# Side-chain replacements in a nanobody directed at a DUF2726 protein

The target was a DUF2726 domain-containing protein from Enterobacteriaceae, and the binder was a nanobody (VHH).

Target sequence: MDTKLRQLMSDEELEFFSHLTRLCPEGMIPLARIKLTEFVFPLAEYGTDLFYHDFKELNKLTVPFLIYSFKKKKPVCVIYYLKDNKVGFNDSLESWLENCQISLFKIESPKDLYLNEDFLSVLEGE

Starting nanobody: EVQLVESGGGVVQPGGSLRLSCVASRITFNRYFIAWYRQTPGNQRDWLATINRNGGPPYADSVKGRFTVSRDNAKNTVYLQMNSLRPEDTALYYCRDFSRKYWGQGTLVTVSS

Here is the predicted structure of the unmutated complex.
Amino acid sequence: MDTKLRQLMSDEELEFFSHLTRLCPEGMIPLARIKLTEFVFPLAEYGTDLFYHDFKELNKLTVPFLIYSFKKKKPVCVIYYLKDNKVGFNDSLESWLENCQISLFKIESPKDLYLNEDFLSVLEGE
Amino acid sequence: EVQLVESGGGVVQPGGSLRLSCVASRITFNRYFIAWYRQTPGNQRDWLATINRNGGPPYADSVKGRFTVSRDNAKNTVYLQMNSLRPEDTALYYCRDFSRKYWGQGTLVTVSS
């Protein structure tokens, strides 16, 4: 089987990611395109029908960006990059992340990262 | 509690320069992010720039190329160097870390022809 390279992120997403890299302090790193079920599981008991039903719903999502903390050994926030305000967030995702103490941010332009006090406070969270 | 105090404001002619200071009191100045804002009467505060440890921040388009932020951790101080000042830069200027729940007094800059 022959293969070829595919660009992982658009040029626009790469520019946004570069801002996240620049902003992250030592001990934190941005990651892109992480399947939600890599770090969020149903609370339901493993092996039950409810667990598999809930897992199937979670497994549909790949988050575009997150900030990982080496000290906390978990993501501290998930970031959606939106070029315009037409796209609403799934309220279920925000609730699922809140259950895991993970903040959710919607960012419309890279400059908004530098003036979003809640986001910057997450990066200072010691 | 950390308290940030702004100073260095004054009256200056168009095209002139001023350097504002933001001094931390009472504890080690160790915050990763410090930001400058300004406010004209009757308007909300406008973000100007955020400074961190890792490099130069982006600036608001209205001040890009004219204003520069810097920090001196030994003196617990952040600076805003303002060059090529214009009448529309007349405002009350604030510095802020994100742990504060309220704004200080600020320092007034008046650019008068």
């Amino acid at each position: 089987m022959d293969t070829k390279l595919r660009q992982l992120m658009s040029d626009e997403e790469l520019e946004f990611f570069s801002h996240l890299t620049r902003l992250c302090p030592e001990g934190m790193i941005p990651l892109a395109r992480i399947k939600l079920t890599e770090f969020v599981f149903p609370l339901a008991e493993y092996g039950t029908d409810l667990f598999y039903h809930d897992f199937k719903e979670l497994n549909k999502l790949t988050v575009p960006f997150l900030i990982y903390s080496f000290k906390k050994k978990k993501p501290v926030c998930v970031i959606y990059y939106l070029k315009d305000n037409k796209v609403g967030f799934n309220d279920s995702l925000e609730s699922w992340l809140e259950n895991c103490q993970i903040s959710l941010f919607k960012i419309e332009s890279p400059k908004d990262l530098y003036l979003n006090e809640d986001f910057l406070s997450v990066l200072e969270g010691e | 509690e950390v308290q940030l105090v702004e100073s260095g404001g004054g009256v200056v002619q168009p095209g002139g320069s001023l350097r504002l200071s933001c001094v931390a009191s009472r504890i080690t100045f160790n915050r990763y992010f410090i930001a400058w804002y300004r406010q004209t009467p009757g308007n909300q505060r406008d973000w100007l720039a955020t400074i961190n440890r890792n490099g130069g921040p982006p600036y608001a388009d209205s001040v890009k190329g004219r204003f520069t932020v810097s920090r001196d951790n030994a003196k617990n101080t952040v600076y805003l160097q303002m060059n090529s000042l214009r009448p529309e830069d007349t405002a009350l200027y604030y510095c802020r870390d994100f742990s504060r729940k309220y704004w200080g007094q600020g320092t007034l800059v008046t650019v008068s022809s």

The target site comprised helical Arg22 and Leu23, loop residues Cys24 and Pro25, and a largely helical stretch from Lys111 to Glu124 that mixed hydrophobic and charged side chains. Numbering is sequential along each chain and follows no antibody scheme.

All structures and outcomes were computed, and none was measured in an assay. Each mutant was compared with its parent, the best design up to that point.

## 1. F98I/S99A

In the binder's CDR3, Phe98 lay against target Glu117 and Leu120, while Ser99 made no lasting contact. Edited by F98I/S99A, the binder was predicted to bind more strongly, and became the parent. Ile98 kept both contacts and Ala99 packed against Glu124, although binder Tyr32 left Pro25. The added packing may have helped, but neither replacement was tested alone.

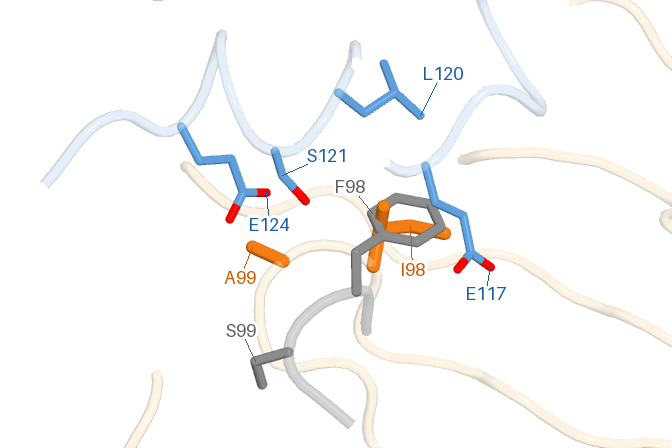
F98I/S99A near target Glu117, Leu120, Ser121 and Glu124, with old side chains gray, new ones orange and target residues blue. In every panel, a dashed line is a polar contact in that particular model; the discussion ignores those that don't recur across predictions.

## 2. T50R/G56S

In CDR2, Thr50 packed against target Tyr114 and hydrogen-bonded to its backbone, while Gly56 grazed Arg22. With T50R/G56S in place, predicted binding was far weaker than for the parent. No reliable pose emerged. A long, charged arginine may not have fitted the threonine's space, though Ser56 could also have contributed.

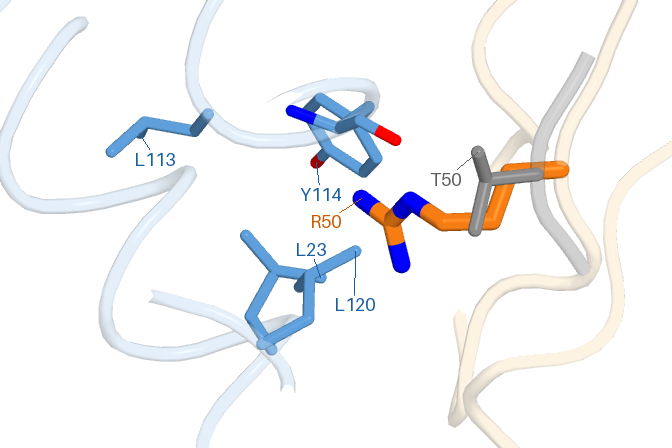
T50R laid onto the parent's pose, with target Leu23, Leu113, Tyr114 and Leu120.

## 3. G55E

Gly55 of CDR2 only brushed target Arg22. After G55E, the binder likely bound tighter in the model, and the replacement was kept. Glu55 remained marginal to Arg22, while binder Arg31 gained a hydrogen bond to the Leu123 backbone. Attraction between glutamate and arginine was plausible, but no salt bridge appeared there.

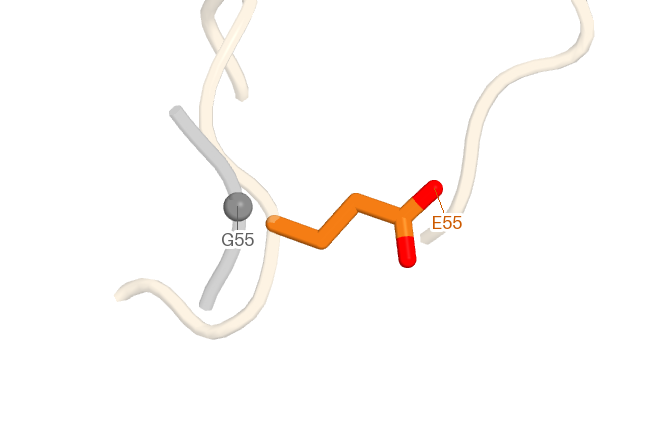
G55E, with no target residue close enough to be drawn.

## 4. P58G/A99R

Binder Pro58 rested on target Lys111 and Tyr114, and Ala99 on Glu124. Introducing P58G/A99R lowered the predicted affinity. Gly58 merely grazed Arg22, while Arg99 packed against Pro25 and Leu123 and bonded to the latter's backbone. The pose shifted: binder Phe33 traded Leu120 for Pro25, Tyr37 reached Tyr114 and Leu115, and Arg31 and Tyr32 lost hydrogen bonds. The bulky arginine may have forced this rearrangement.

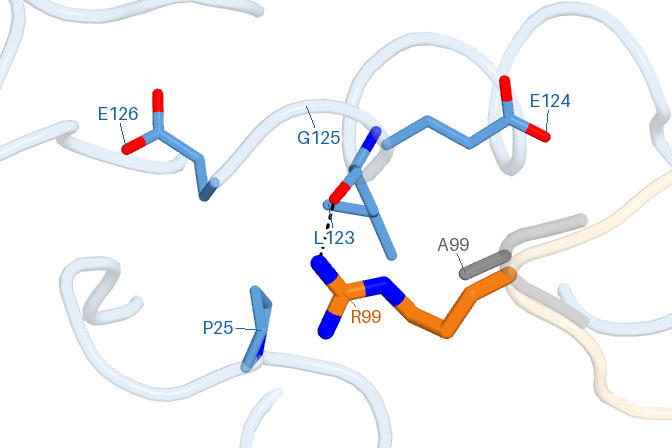
A99R with the parent laid onto the new pose, near target Pro25, Leu123 and Glu124.

## 5. R31I/E55R/P58T

Arg31 of CDR1 touched target Pro25 and bonded to the Leu123 backbone, Glu55 skirted Arg22, and Pro58 contacted Lys111 and Tyr114. For R31I/E55R/P58T, binding was expected to decrease sharply. Ile31 scarcely reached Glu124, Arg55 lay against Arg22, and Thr58 retained only Tyr114. Binder Thr50 lost Tyr114 and Phe33 lost Glu124, despite gains by Tyr32 and Lys101. Repulsion between the arginines and the release of Tyr114 were possible causes.

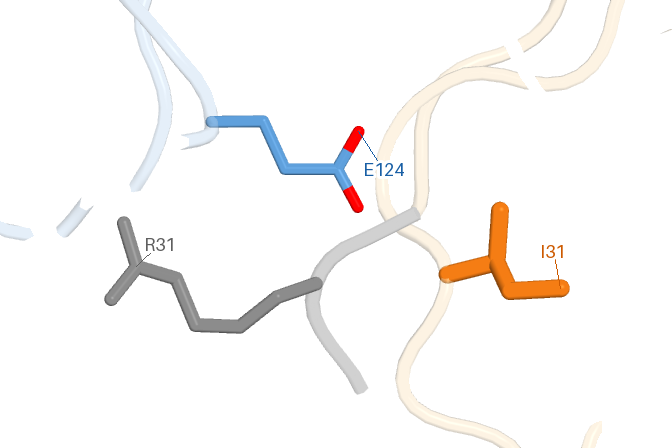
R31I with the parent laid onto the new pose, near target Glu124.

## 6. Y32L

Tyr32 of CDR1 hydrogen-bonded through its backbone to target Glu124. Edited by Y32L, the binder was predicted to bind about as strongly, and the parent was retained. Leu32 kept that bond, which needs no particular side chain, and packed against Pro25 and Glu124. Binder Lys101 gained a salt bridge with Asp118, but Arg31 lost Leu123 and Trp47 lost Lys111, so the changes perhaps cancelled.

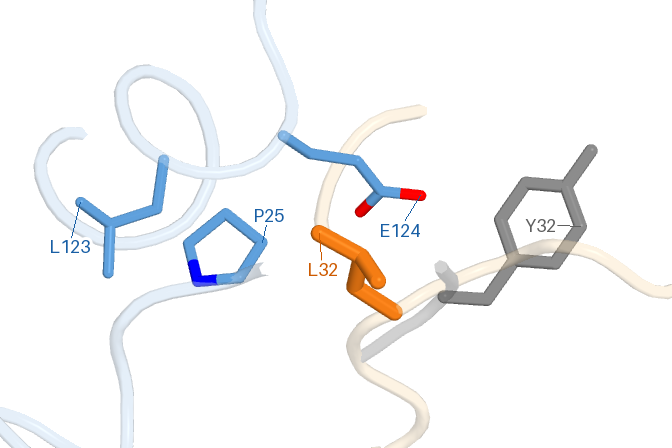
Y32L beside target Pro25, Leu123 and Glu124.

## 7. E55T/Y59S

Binder Glu55 lay at the fringe of target Arg22, and the Tyr59 backbone bonded to Lys111. With E55T/Y59S in place, modelled binding was weaker. Thr55 made no persistent contact, Ser59 hardly met Lys111, and binder Arg31 and Asn52 lost their bonds to the target backbone. Removing either the negative charge or the aromatic ring may have unsettled CDR2.

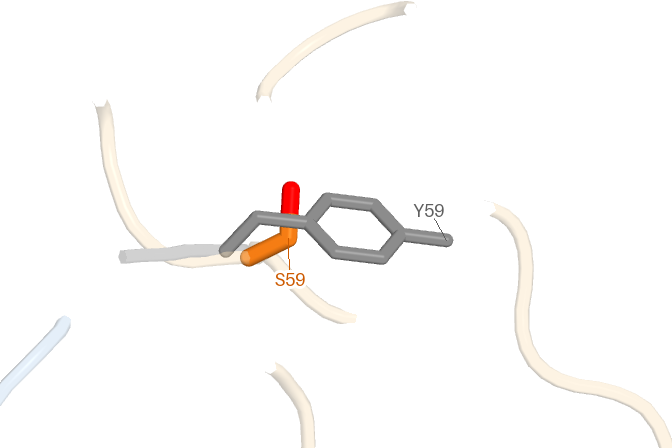
Y59S, with no target residue within drawing range.

## 8. T50N/N52Q/R53I

Binder Thr50, Asn52 and Arg53 hydrogen-bonded to the target backbone at Tyr114, Arg22 and Cys24, respectively. After T50N/N52Q/R53I, the binder likely bound far more loosely, and the model could not place it with confidence. Such bonds depend on side-chain reach and orientation, and isoleucine's side chain cannot form them. Disturbing all three may have cost CDR2 its hold.

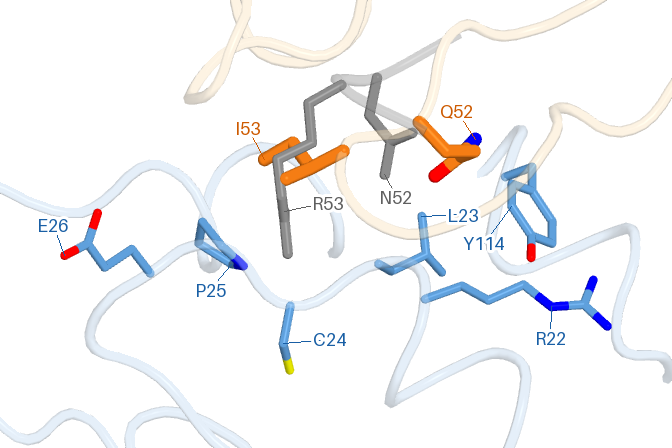
R53I and N52Q near target Arg22, Leu23, Cys24, Pro25 and Tyr114.

## 9. N52A/A99R

Binder Asn52 bonded to the backbone of target Arg22, and Ala99 sat against Glu124. Introducing N52A/A99R greatly lowered the predicted affinity. The pose became uncertain. Alanine removed a hydrogen-bonding amide, and Arg99 had now appeared in two unfavorable mutants, suggesting that its bulk outweighed any attraction to Glu124. Their separate effects remained unknown.

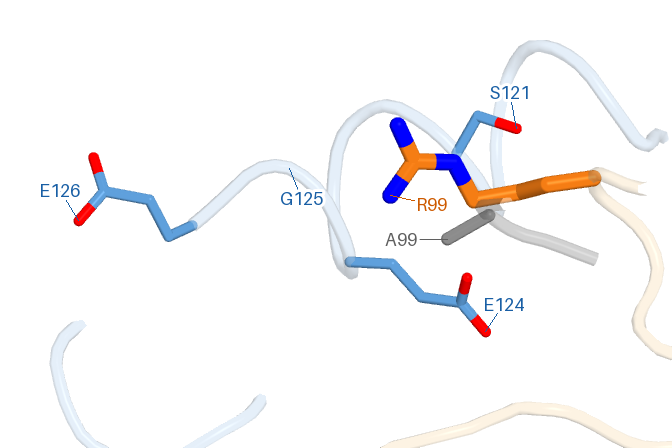
A99R near target Ser121, Glu124, Gly125 and Glu126.

## 10. R53K

Binder Arg53 bonded to the backbone of target Cys24. For R53K, binding was expected to stay level, and the parent was retained. Lys53 only skimmed Arg22 and Cys24, while binder Arg31 moved its backbone partner from Leu123 to Glu124. The Arg53 bond thus seemed dispensable, at least with the charge preserved.

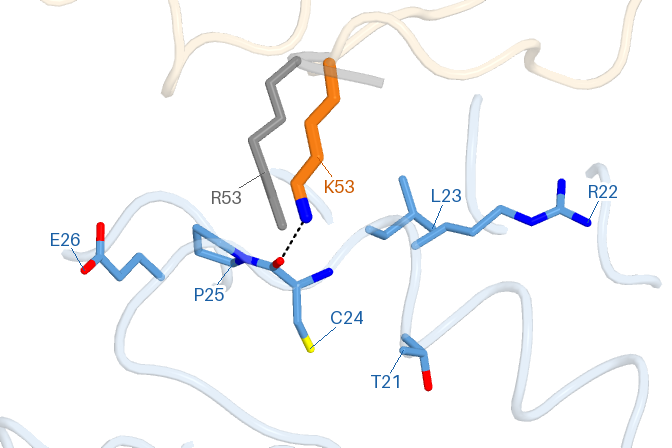
R53K near target Arg22, Leu23, Cys24 and Pro25.

## 11. I34M/P57A/P58G

Binder Ile34 had no stable target contact, whereas Pro57 and Pro58 both lay on Tyr114, with Pro58 also reaching Lys111. Edited by I34M/P57A/P58G, the binder was predicted to bind more strongly, and became the parent. Met34 stayed off the target, and Ala57 and Gly58 touched it only lightly. Binder Tyr32 gained packing on Pro25 and a bond to the Cys24 backbone, while Arg31, Trp47 and Arg53 lost contacts. Removing two rigid prolines may have let the binder settle differently, though Met34 could have contributed. P58G was therefore not invariably harmful, adding to the suspicion of Arg99 in mutant 4.

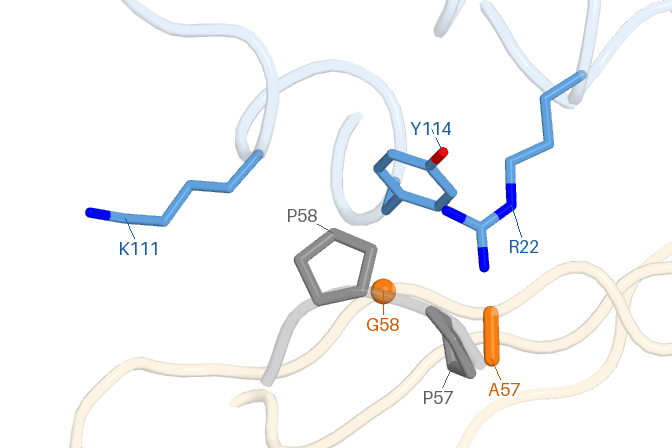
P58G and P57A near target Arg22, Lys111 and Tyr114.

## 12. F33L/T50W

Phe33 of CDR1 packed against target Leu23, Leu120 and Leu123, and Thr50 held Tyr114. With F33L/T50W in place, predicted binding was far weaker. No dependable pose was found. Leucine may have underfilled the hydrophobic patch, tryptophan may have crowded Tyr114, or both.

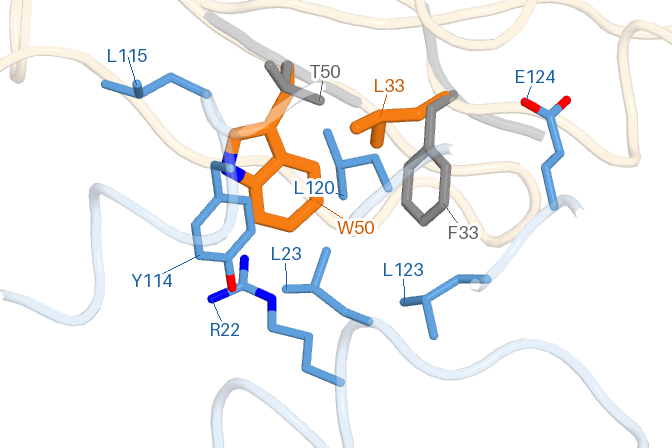
F33L/T50W laid onto the parent's pose, with target Leu23, Tyr114, Leu120 and Leu123.

## 13. Y32L

Binder Tyr32 now bonded to the target's Cys24 backbone and packed against Pro25 and Glu124, besides its own backbone bond to Glu124. After Y32L, the binder likely bound more loosely in the model. Leu32 kept only the Glu124 contacts. A replacement that was neutral in mutant 6 had become costly, probably because the tyrosine had since engaged the target loop.

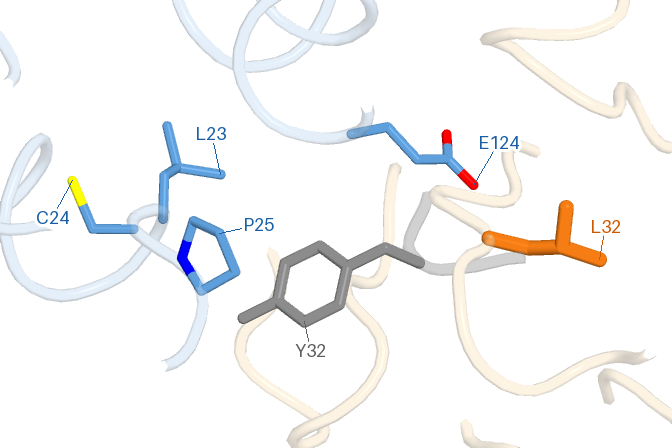
Y32L near target Leu23, Cys24, Pro25 and Glu124.

## 14. G56A

Binder Gly56 made only glancing contact with target Arg22. Introducing G56A raised the predicted affinity, and the replacement was carried forward. Ala56 packed against Arg22, and binder Tyr32 added a bond to the Leu23 backbone. The methyl group probably filled a small gap and may have stiffened CDR2.

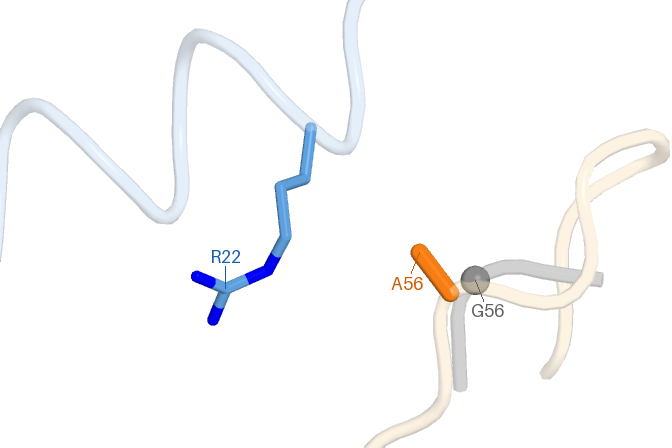
G56A beside target Arg22.

## 15. F33L

Binder Phe33 still lay on target Leu23, Leu120 and Leu123. For F33L, binding was expected to decrease steeply. The model again found no convincing pose. Leucine apparently could not replace the broad ring, and this alone could account for mutant 12, leaving the effect of T50W unresolved.

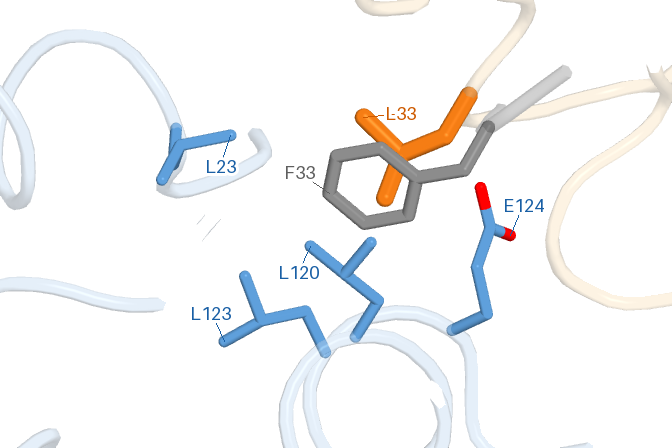
F33L among target Leu23, Leu120, Leu123 and Glu124.

## 16. F33V

The ring of binder Phe33 spanned the same three target leucines. Edited by F33V, the binder was predicted to bind much less strongly. Val33 packed against Leu120 and Glu124 and made a backbone bond to Glu124, but missed Leu23 and Leu123; binder Tyr32 also lost its Cys24 bond. Hydrophobicity without sufficient size seemed inadequate here.

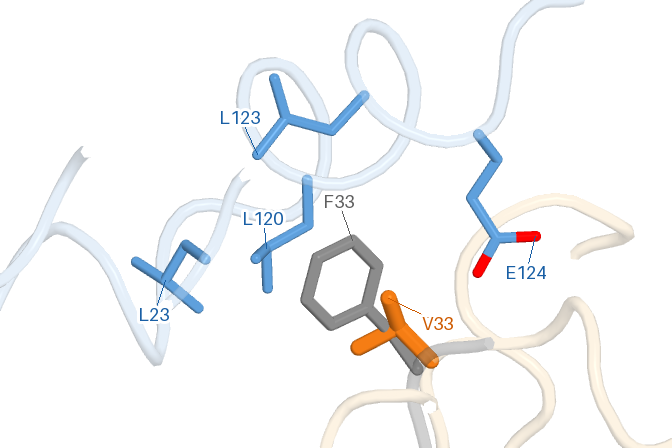
F33V among target Leu23, Leu120, Leu123 and Glu124.

## 17. R31I/Y32F

Binder Arg31 by now only grazed target Glu124, while Tyr32 bonded to the Leu23 and Cys24 backbones and contacted Pro25 and Glu124. With R31I/Y32F in place, predicted binding was stronger, and both replacements were kept. Ile31 remained peripheral. Phe32 gave up the bonds to Leu23 and Cys24 but packed against Cys24, Pro25 and Glu124, keeping its backbone bond to Glu124. The ring thus seemed to matter more than the hydroxyl, although neither replacement was isolated.

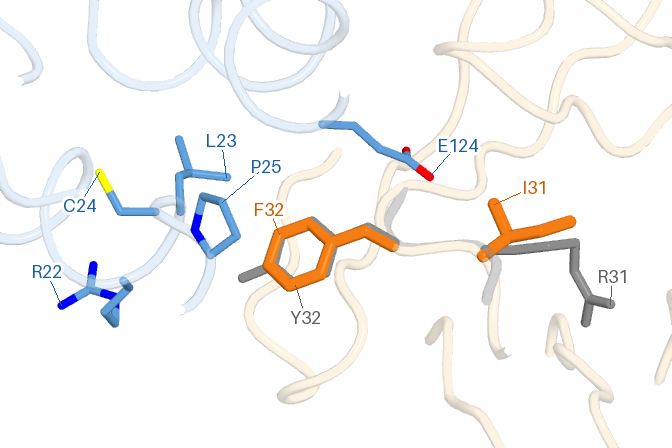
Y32F and R31I near target Leu23, Cys24, Pro25 and Glu124.

## The final design and the target's preferences

Mutant 17 was the best design, with a confidently modelled interface and predicted binding far stronger than at the start. It carried R31I/Y32F/I34M/G55E/G56A/P57A/P58G/F98I/S99A.

Final sequence: EVQLVESGGGVVQPGGSLRLSCVASRITFNIFFMAWYRQTPGNQRDWLATINRNEAAGYADSVKGRFTVSRDNAKNTVYLQMNSLRPEDTALYYCRDIARKYWGQGTLVTVSS

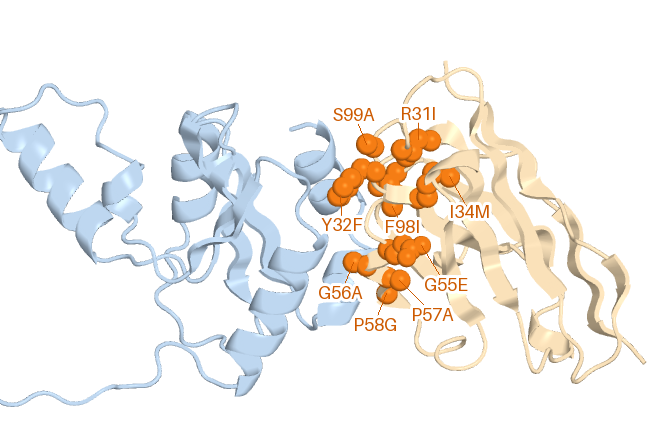
The final complex, with the target pale blue, the binder pale orange and side chains differing from the start as orange spheres.

The predictions most clearly favored phenylalanine at binder position 33, covering target Leu23, Leu120 and Leu123, with a neighboring aromatic ring at 32 against Cys24 and Pro25. Near target Arg22, they favored glutamate at 55 and alanine at 56. The best designs also kept the short, polar Thr50 and Asn52 bonded to the target backbone, and compact, nonpolar Ile98 and Ala99 against Glu117, Leu120 and Glu124.

Other binder contacts were never varied: Trp47 packed on Lys111, Tyr114 and Leu115, Tyr37 bonded to Glu117, and Asp61, Arg96 and Arg100 formed salt bridges with Lys111, Glu117 and Glu124, respectively. Binder Asp97 remained near the like-charged Glu124.

The predictions argued against smaller aliphatic residues at 33, and against leucine at 32 once the ring had engaged the target loop. Less conclusively, since these were tested only in combination, they disfavored arginine at 55 or 99 and replacement of Thr50 or Asn52.